The target was the bacterial ribonuclease VapC: MIAVDTNVLVRYLTNDDVEQARKAMTVLAGPDVILLPHTVLLELEWVLRAAYDLPPETIHRSLLQVLGLANVQIEKADDVAKALSWYESGMDFADALHLALATGVDRLLTFDQRFVKAAKAQGLPVQHIPIPSD

The starting binder was a nanobody (VHH) of 122 residues: EVQLVESGGGLVQPGGSLRLSCAASGFNFIYGSMSWVRQAPGKGLEWIGRIGYSGSTTYNPSLKSLVTISRDNSKNTLYLQMNSLRAEDTATYYCARYRPYSPGGLDDLDIWGQGTTVTVSS

Predicted starting complex, target first:
């Protein structure tokens, strides 16, 4: 079992460096089981959005492409699938992943009004903490 | 190697019901979007419907009252329930997978099973 960092996945998905993309593909198609940490998945979405200016629909498909590889494993795969579904519906990916992985809680508290609104549209238990000077 | 293997076909009488299964292997099924497609003898492909990785379904409007697509991620298995079968439902039924980067049309199916034959006859 091995792990790869975010840059290996970026090369695989974008092919913006042909030599590194070929090496990344060789590793991802190799015999080893690849553990994908939640933190790497989170960073991958951010890099594709912030550095590559990809639209959410394209990023969503790219995340599914990586997660769908036969030798890629992620902990709490069912919860990650929920996060991907909420992301597909318009929720920020970090918000979706934090909420999906917060299993067994009564609610999630945040200062982020956009998160509260998106979660409310999905019937999810996210509440705003009042800010004193709001 | 990615494989899809359909089963559950056979002879059924008009008005009967049948459940087809599709066993998936060689990819991470939980994140896959899947489809059923059929082909009657001498006819073209007819799309039946899609089920997303989240379990959401979309059906061919002409078939949606007759069919139900479901999935069991713990068994890596896709299902097609068909009810009130008619002679015109006689076809080979295929299970297929959508490419991860596709919008989900018929042309976006990249892996197909070998098919299972359903014959509706007295």
């Amino acid at each position: 079992m091995i792990a790869v960092d975010t840059n290996v996945l970026v090369r695989y998905l974008t092919n913006d460096d042909v030599e590194q993309a070929r090496k990344a593909m060789t590793v991802l198609a190799g015999p080893d089981v690849i553990l994908l940490p939640h933190t790497v998945l989170l960073e991958l979405e951010w890099v594709l959005r912030a550095a590559y200016d990809l639209p959410p629909e394209t990023i969503h498909r790219s995340l599914l492409q990586v997660l769908g590889l036969a030798n890629v494993q992620i902990e709490k795969a069912d919860d990650v699938a929920k996060a991907l579904s909420w992301y597909e519906s318009g929720m920020d990916f970090a918000d979706a992943l934090h909420l999906a992985l917060a299993t067994g809680v009564d609610r999630l508290l945040t200062f982020d009004q956009r998160f509260v609104k998106a979660a409310k549209a999905q019937g999810l238990p996210v509440q705003h903490i009042p800010i004193p000077s709001d | 190697e990615v494989q899809l293997v359909e089963s559950g076909g056979g002879l059924v009488q008009p008005g009967g019901s049948l459940r087809l299964s599709c066993a998936a292997s060689g990819f991470n099924f939980i994140y896959g979007s899947m489809s059923w497609v059929r082909q009657a003898p001498g006819k073209g492909l007819e799309w039946i419907g899609r089920i997303g990785y989240s379990g959401s379904t979309t059906y061919n409007p002409s078939l949606k009252s007759l069919v139900t697509i479901s999935r069991d991620n713990s068994k890596n298995t896709l299902y097609l329930q068909m009810n009130s079968l008619r002679a015109e439902d006689t076809a080979t039924y295929y299970c297929a997978r959508y490419r991860p980067y596709s919008p989900g049309g018929l042309d976006d199916l990249d892996i197909w099973g070998q098919g299972t034959t359903v014959t509706v006859s007295s």

The site was a mostly helical surface of the target, from His60 to Glu88. Its hydrophobic residues included Leu64, Leu67, Ala77, Val80, Ala81 and Leu84, its polar ones His60, Arg61, Gln65, Asp78, Ser85 and Glu88, and a loop ran through Leu69, Ala70 and Val72. Numbering is sequential along each chain and follows no antibody scheme. Every structure and binding outcome here came from computation, and none was measured.

In the starting binder's CDR1, Asn28 hydrogen-bonded to the backbone of target Leu67 and Gly68, Ile30 rested on target Ala77 and Asp78, and Tyr31 lay across the hydrophobic residues. Tyr53 of CDR2 sat between target His60 and Glu88, while Pro100 and Tyr101 of CDR3 met target Gln65 and Arg61, respectively. Each design was made from, and compared with, the best one up to that point, called the template.

Consider first G26F with Y53L, which was predicted to worsen binding greatly. Binder Gly26 had only grazed target Ala70, but Tyr53 had hydrogen-bonded to target His60, Glu88 and the backbone of Leu84 and Ser85, while packing against Leu64 and Ala81. The variant could not be placed reliably on the target. Leucine lacks both the ring and the hydroxyl, a plausible cause, though the added bulk at position 26 may also have mattered.

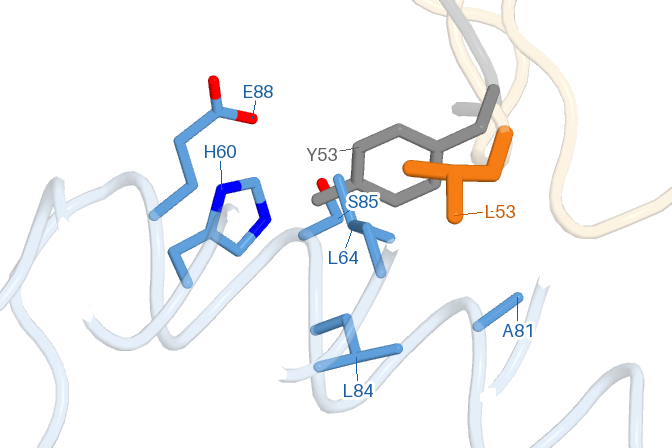
Y53L, with the old side chain in gray, the new one in orange, and target His60, Leu64, Ala81, Leu84, Ser85 and Glu88 in blue. In every panel, a dashed line is a polar contact in that particular model; some don't hold up in repeat predictions, and the text doesn't count them.

Next came I30R with P100Y, predicted to be tighter than the template. Binder Ile30 had offered only a hydrocarbon surface to target Ala77 and Asp78, whereas Arg30 formed a salt bridge with Asp78. In CDR3, Tyr100 lay against target Arg61, where the proline had touched Gln65. Charge pairing and a broader aromatic surface could each have helped, and this design did not separate them. It became the template, carrying both substitutions forward.

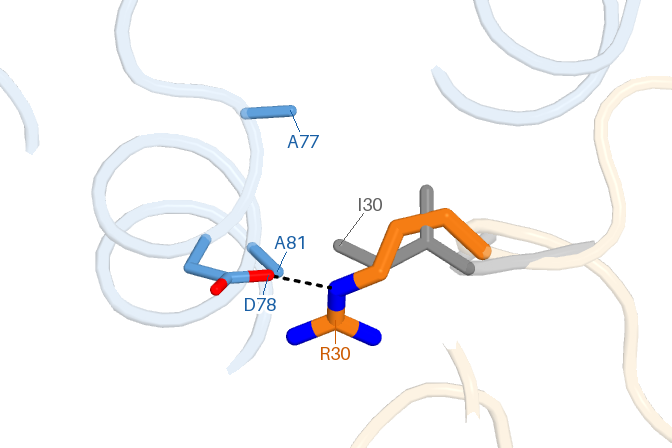
I30R beside target Ala77, Asp78 and Ala81.

With R30N and Y31T included, the binder was expected to fall far short of the template. Binder Tyr31 had covered target Leu64, Leu67, Ala77, Val80, Ala81 and Leu84 and hydrogen-bonded to the Ala77 backbone. No dependable model of the new complex emerged. Threonine is probably too short to span that patch, and neutral asparagine cannot replace the salt bridge to target Asp78.

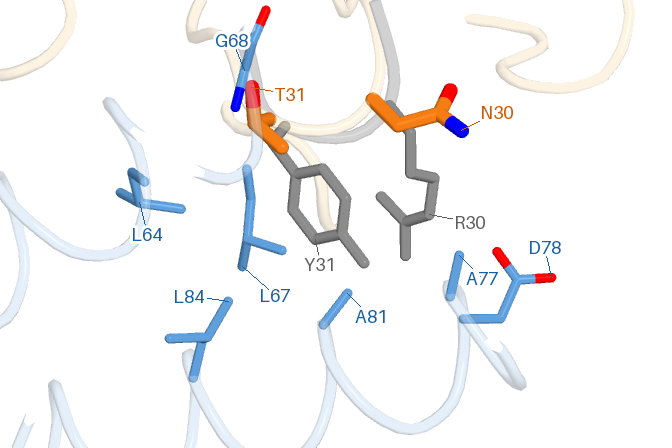
Y31T and R30N, overlaid on the template's pose, with target Leu64, Leu67, Ala77, Asp78 and Leu84.

When the binder was edited by R30Y and Y53D, it was predicted to bind far less strongly, and its position on the target became uncertain. Tyrosine at binder position 30 removed the positive charge facing target Asp78. Aspartate at 53 gave up the ring that had rested on target Leu64 and Leu84, and would have put a negative charge near Glu88. Either could have been costly.

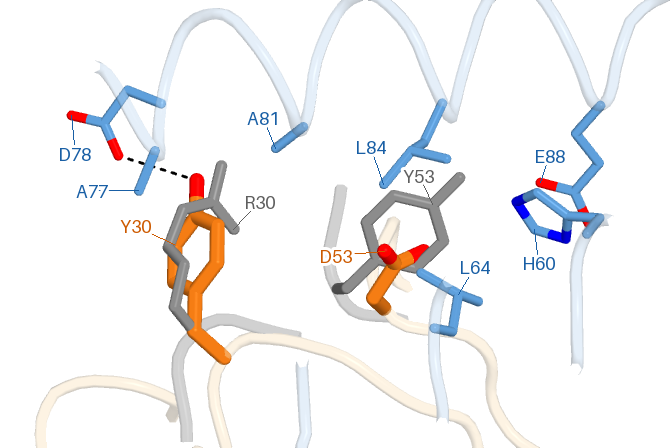
Y53D and R30Y near target His60, Leu64, Asp78, Leu84 and Glu88.

The computed outcome of N28R with Y101G was a more stable complex. Binder Arg28 kept the backbone-to-backbone hydrogen bond with target Gly68 and reached along the loop, trading the bond to the Leu67 backbone for bonds to the backbone of Ala70 and Val72, and lying against Leu67 and Ala70. Binder Tyr101, which in this template leaned on target Leu64, gave way to a glycine that only brushed Arg61 and Leu64. The gain may have come from the loop contacts or from a less crowded CDR3. Both substitutions entered the template.

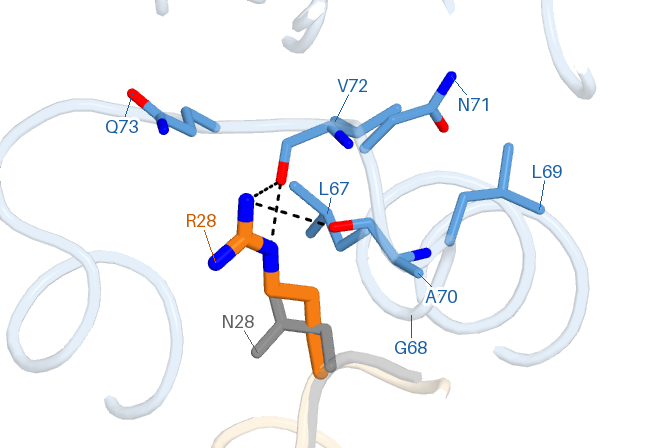
N28R along the target segment from Leu67 to Gln73.

The bottom line on Y31F with Y53D was much poorer predicted binding, without a credible bound arrangement. Phenylalanine preserved the ring at binder position 31 but lacked the hydroxyl that presumably bonded to the backbone of target Ala77. Asp53 again put a short acid in place of a ring near target Glu88. That was the more drastic chemical change, so whether Phe31 alone would be tolerated remained open.

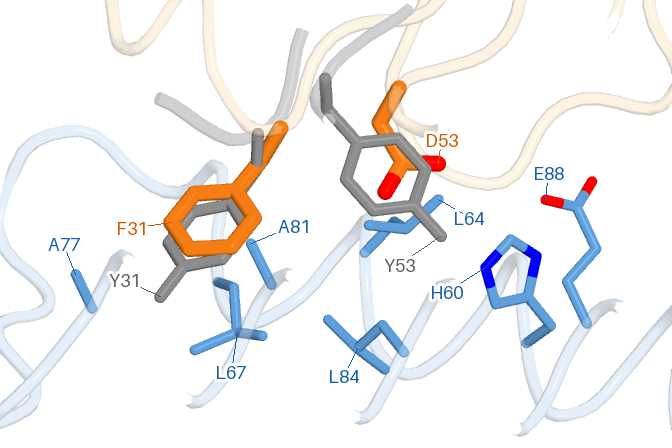
Y31F and Y53D among target His60, Leu64, Leu67, Ala77, Leu84 and Glu88.

Consider R30A with Y31H, which weakened modelled binding severely. Alanine left target Asp78 without its charged partner, and histidine offered a smaller, more polar ring to the patch around target Leu67 and Val80. Both seem poor matches for those surfaces, although the new complex was too uncertain for its contacts to be read.

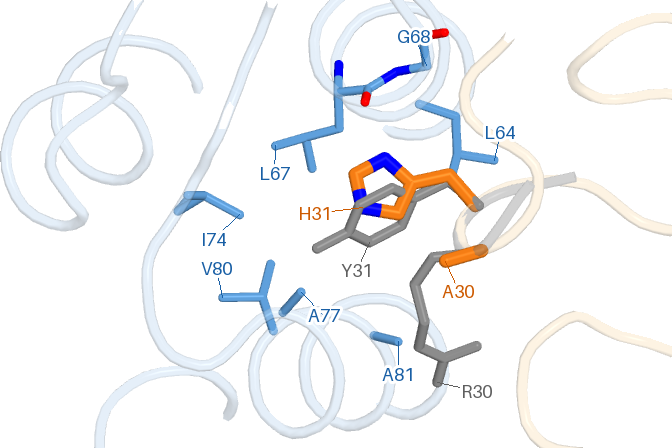
Y31H and R30A, superimposed on the template's pose, with target Leu64, Leu67, Ala77, Val80 and Ala81.

The design with R30A and S54G was flagged by the prediction as far looser than the template. Binder Ala30 lost the salt bridge and scarcely reached target Asp78 and Ala81, and a new hydrogen bond from binder Asn73 to Asp78 evidently did not compensate. Binder position 54 just skimmed target Ser85 as either serine or glycine. The contacts therefore pointed to the loss of Arg30, though glycine might also have made CDR2 too flexible next to Tyr53.

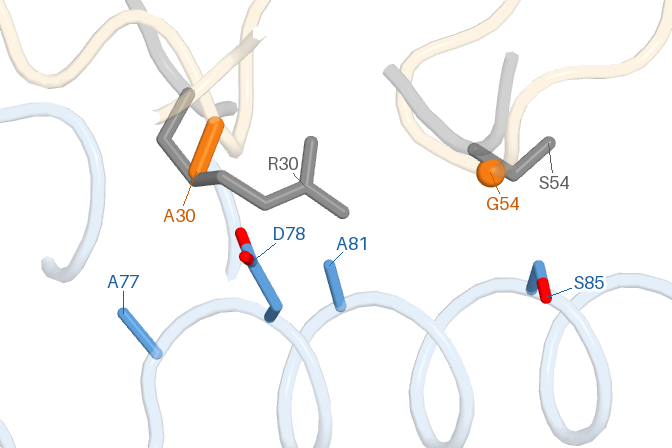
R30A and S54G with target Ala77, Asp78, Ala81 and Ser85.

Carrying R28H and G101L, the binder was expected to underperform the template by a wide margin. Binder His28 retained the hydrogen bonds to the target backbone at Gly68, Ala70 and Val72 and added one at Leu69, while Leu101 made only glancing contact with target Thr58, Ser62 and Gln65. Packing was lost between binder position 28 and target Leu67, binder Arg30 and target Asp78, and binder Tyr31 and target Val80. CDR1 may have been seated less well, but these modest changes did not fully explain so large a drop.

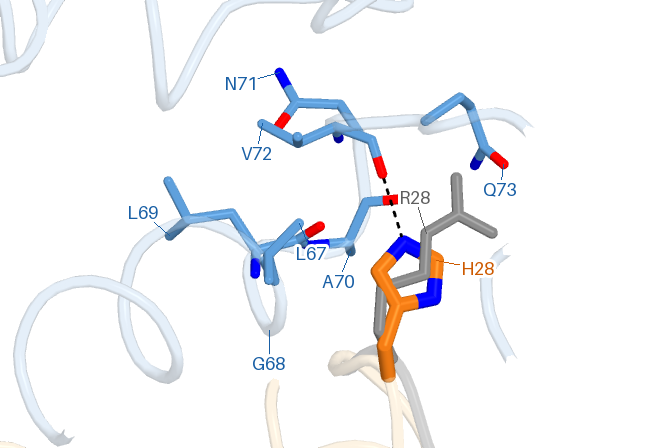
R28H beside target Leu67, Gly68, Leu69, Ala70 and Val72.

Edited by Y31I and Y100M, the binder was predicted to hold the target much less strongly, and no trustworthy placement was found. In the template, binder Tyr100 now rested on target Leu64 and Gln65, so both replaced rings had shared Leu64. Isoleucine and methionine are hydrophobic too, which suggested that hydrophobicity alone was insufficient at one or both positions.

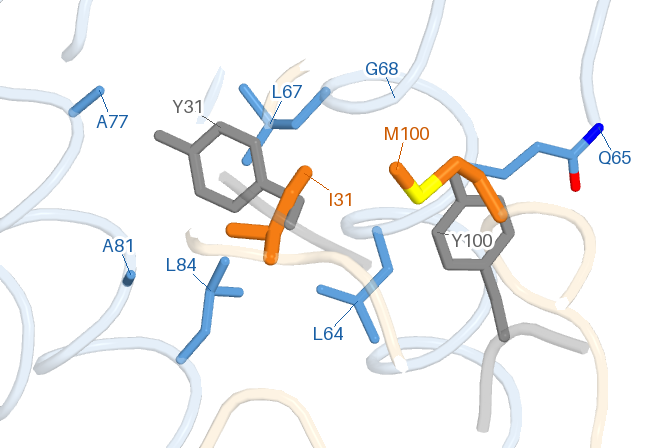
Y31I and Y100M with target Leu64, Gln65, Leu67, Ala77 and Leu84.

The outcome of Y31M with Y100L was a strongly destabilized complex in the model. Binder Met31 held on to target Leu67 alone, losing the rest of the hydrophobic patch and the hydrogen bond to Ala77. Binder Leu100 touched target Gln65 and Gly68 but not Leu64, and binder Arg28 no longer lay against target Ala70. The uncovered patch was the likeliest cause, with the share of each substitution unresolved.

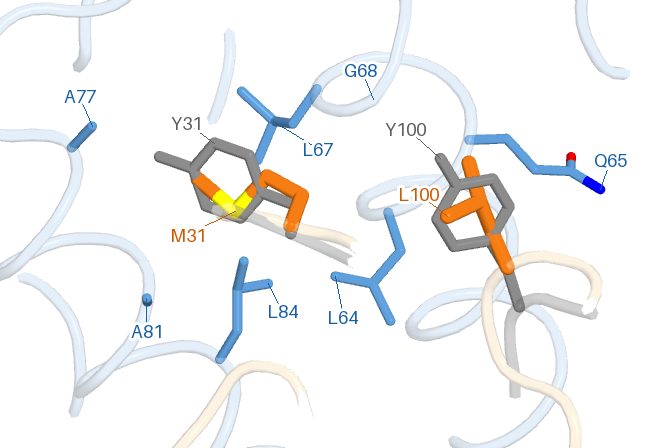
Y31M and Y100L near target Leu64, Gln65, Leu67, Gly68 and Ala77.

For R30K with Y53A, the bottom line was far poorer computed binding and no well-defined complex. Lysine kept a positive charge at binder position 30 and could in principle still pair with target Asp78. Alanine at 53 removed nearly all of the side chain that had linked target His60 and Glu88, making it the stronger suspect, though lysine was not thereby cleared.

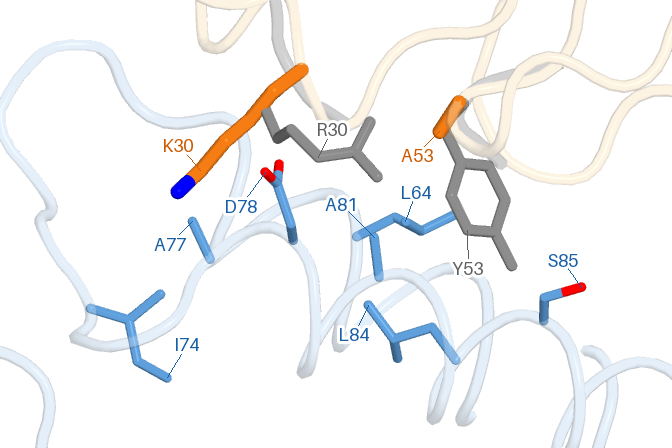
Y53A and R30K, laid onto the template's pose, with target Leu64, Asp78, Ala81, Leu84 and Ser85.

Consider R30A with G101K, which was predicted to worsen binding sharply. The binder again lacked its salt bridge to target Asp78, and lysine replaced a glycine lying close to target Arg61, where like charges might repel. That repulsion remained conjecture, since the variant had no reliable docked position.

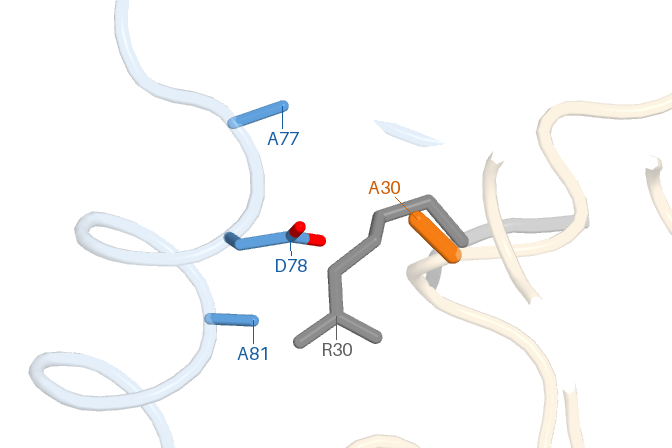
R30A facing target Ala77, Asp78 and Ala81.

Y53I with G101T came out of the prediction as much looser than the template, with its binding geometry unresolved. Isoleucine at binder position 53 could supply neither tyrosine's flat face nor its hydrogen bonds to target His60 and Glu88. Binder Gly101 had little contact to lose, but a branched threonine could have restricted the shape of CDR3.

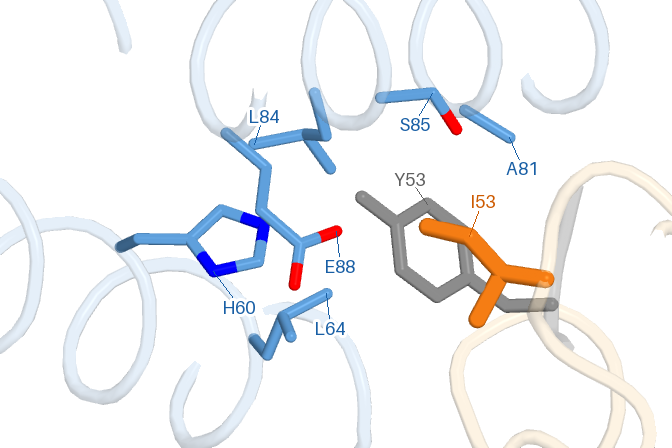
Y53I amid target His60, Leu64, Ala81, Leu84, Ser85 and Glu88.

With R28Q and R30E in place, the binder was expected to trail the template badly. Binder Gln28 hydrogen-bonded to the backbone of target Leu69, Ala70 and Val72, but lost arginine's packing and the bond with Gly68. Binder Glu30 touched target Ala77 and brought a negative charge close to Asp78, while binder Tyr100 moved from target Leu64 and Gln65 to Gly68. Turning an attraction into a repulsion probably contributed much of the loss.

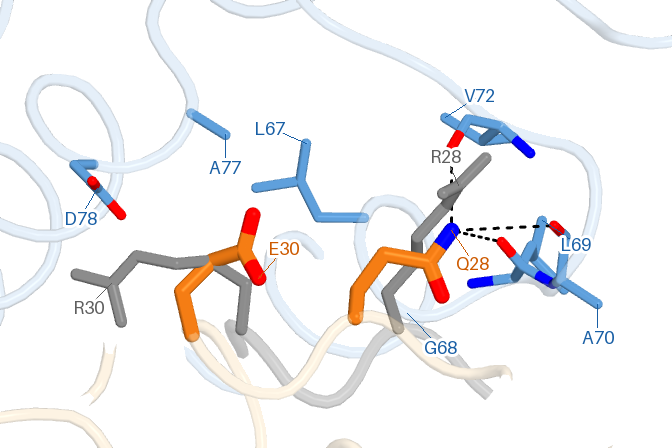
R28Q and R30E with target Gly68, Leu69, Ala70, Val72, Ala77 and Asp78.

When edited by R28N and D107E, the binder was predicted to bind more strongly, and both substitutions were kept. Binder Asn28, the starting residue, regained its hydrogen bond to the backbone of target Leu67 and kept the Gly68 contacts, giving up those with Ala70 and Val72. Position 107 in CDR3 had no consistent contact with the target as either aspartate or glutamate. The contacts did not explain the gain, but the result showed that Arg28 was dispensable in this setting.

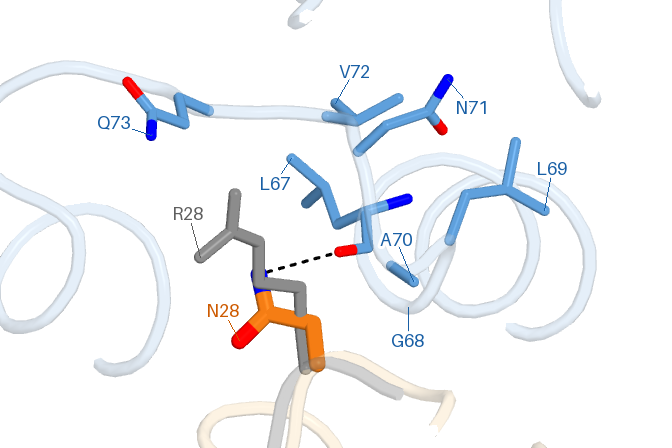
R28N alongside target Leu67, Gly68, Leu69, Ala70 and Val72.

That design was the best overall, with a confidently modelled interface and far better predicted binding than the start. It differed from the start by I30R, P100Y, Y101G and D107E: EVQLVESGGGLVQPGGSLRLSCAASGFNFRYGSMSWVRQAPGKGLEWIGRIGYSGSTTYNPSLKSLVTISRDNSKNTLYLQMNSLRAEDTATYYCARYRYGSPGGLEDLDIWGQGTTVTVSS

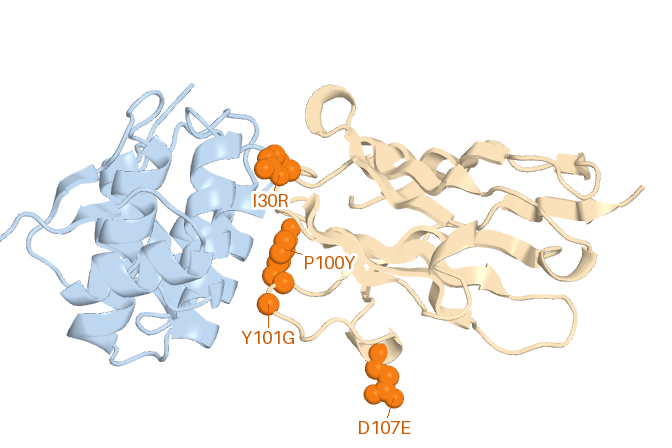
The whole final complex, with the target in pale blue, the binder in pale orange and the side chains that differ from the start as orange spheres.

The predictions favored a binder that covered the target's hydrophobic helical face with tyrosines able to hydrogen-bond at its edges: Tyr31 reaching the backbone of target Ala77, and Tyr53 reaching target His60 and Glu88. Beside them, they favored a long, positively charged side chain at binder position 30, with arginine pairing with target Asp78. Binder position 28 held the target backbone around Gly68, as asparagine or arginine in the better designs. In CDR3, the preferred combination was Tyr100 against target Leu64 and Gln65, glycine at 101 and glutamate at 107, the last without an evident role at the interface.

Because substitutions always came in pairs, these preferences were inferences, best supported at binder positions 30, 31 and 53. The predictions argued against smaller, aliphatic or acidic replacements for the central tyrosines, against a neutral or negative residue facing target Asp78, and, more tentatively, against restoring bulk at binder position 101.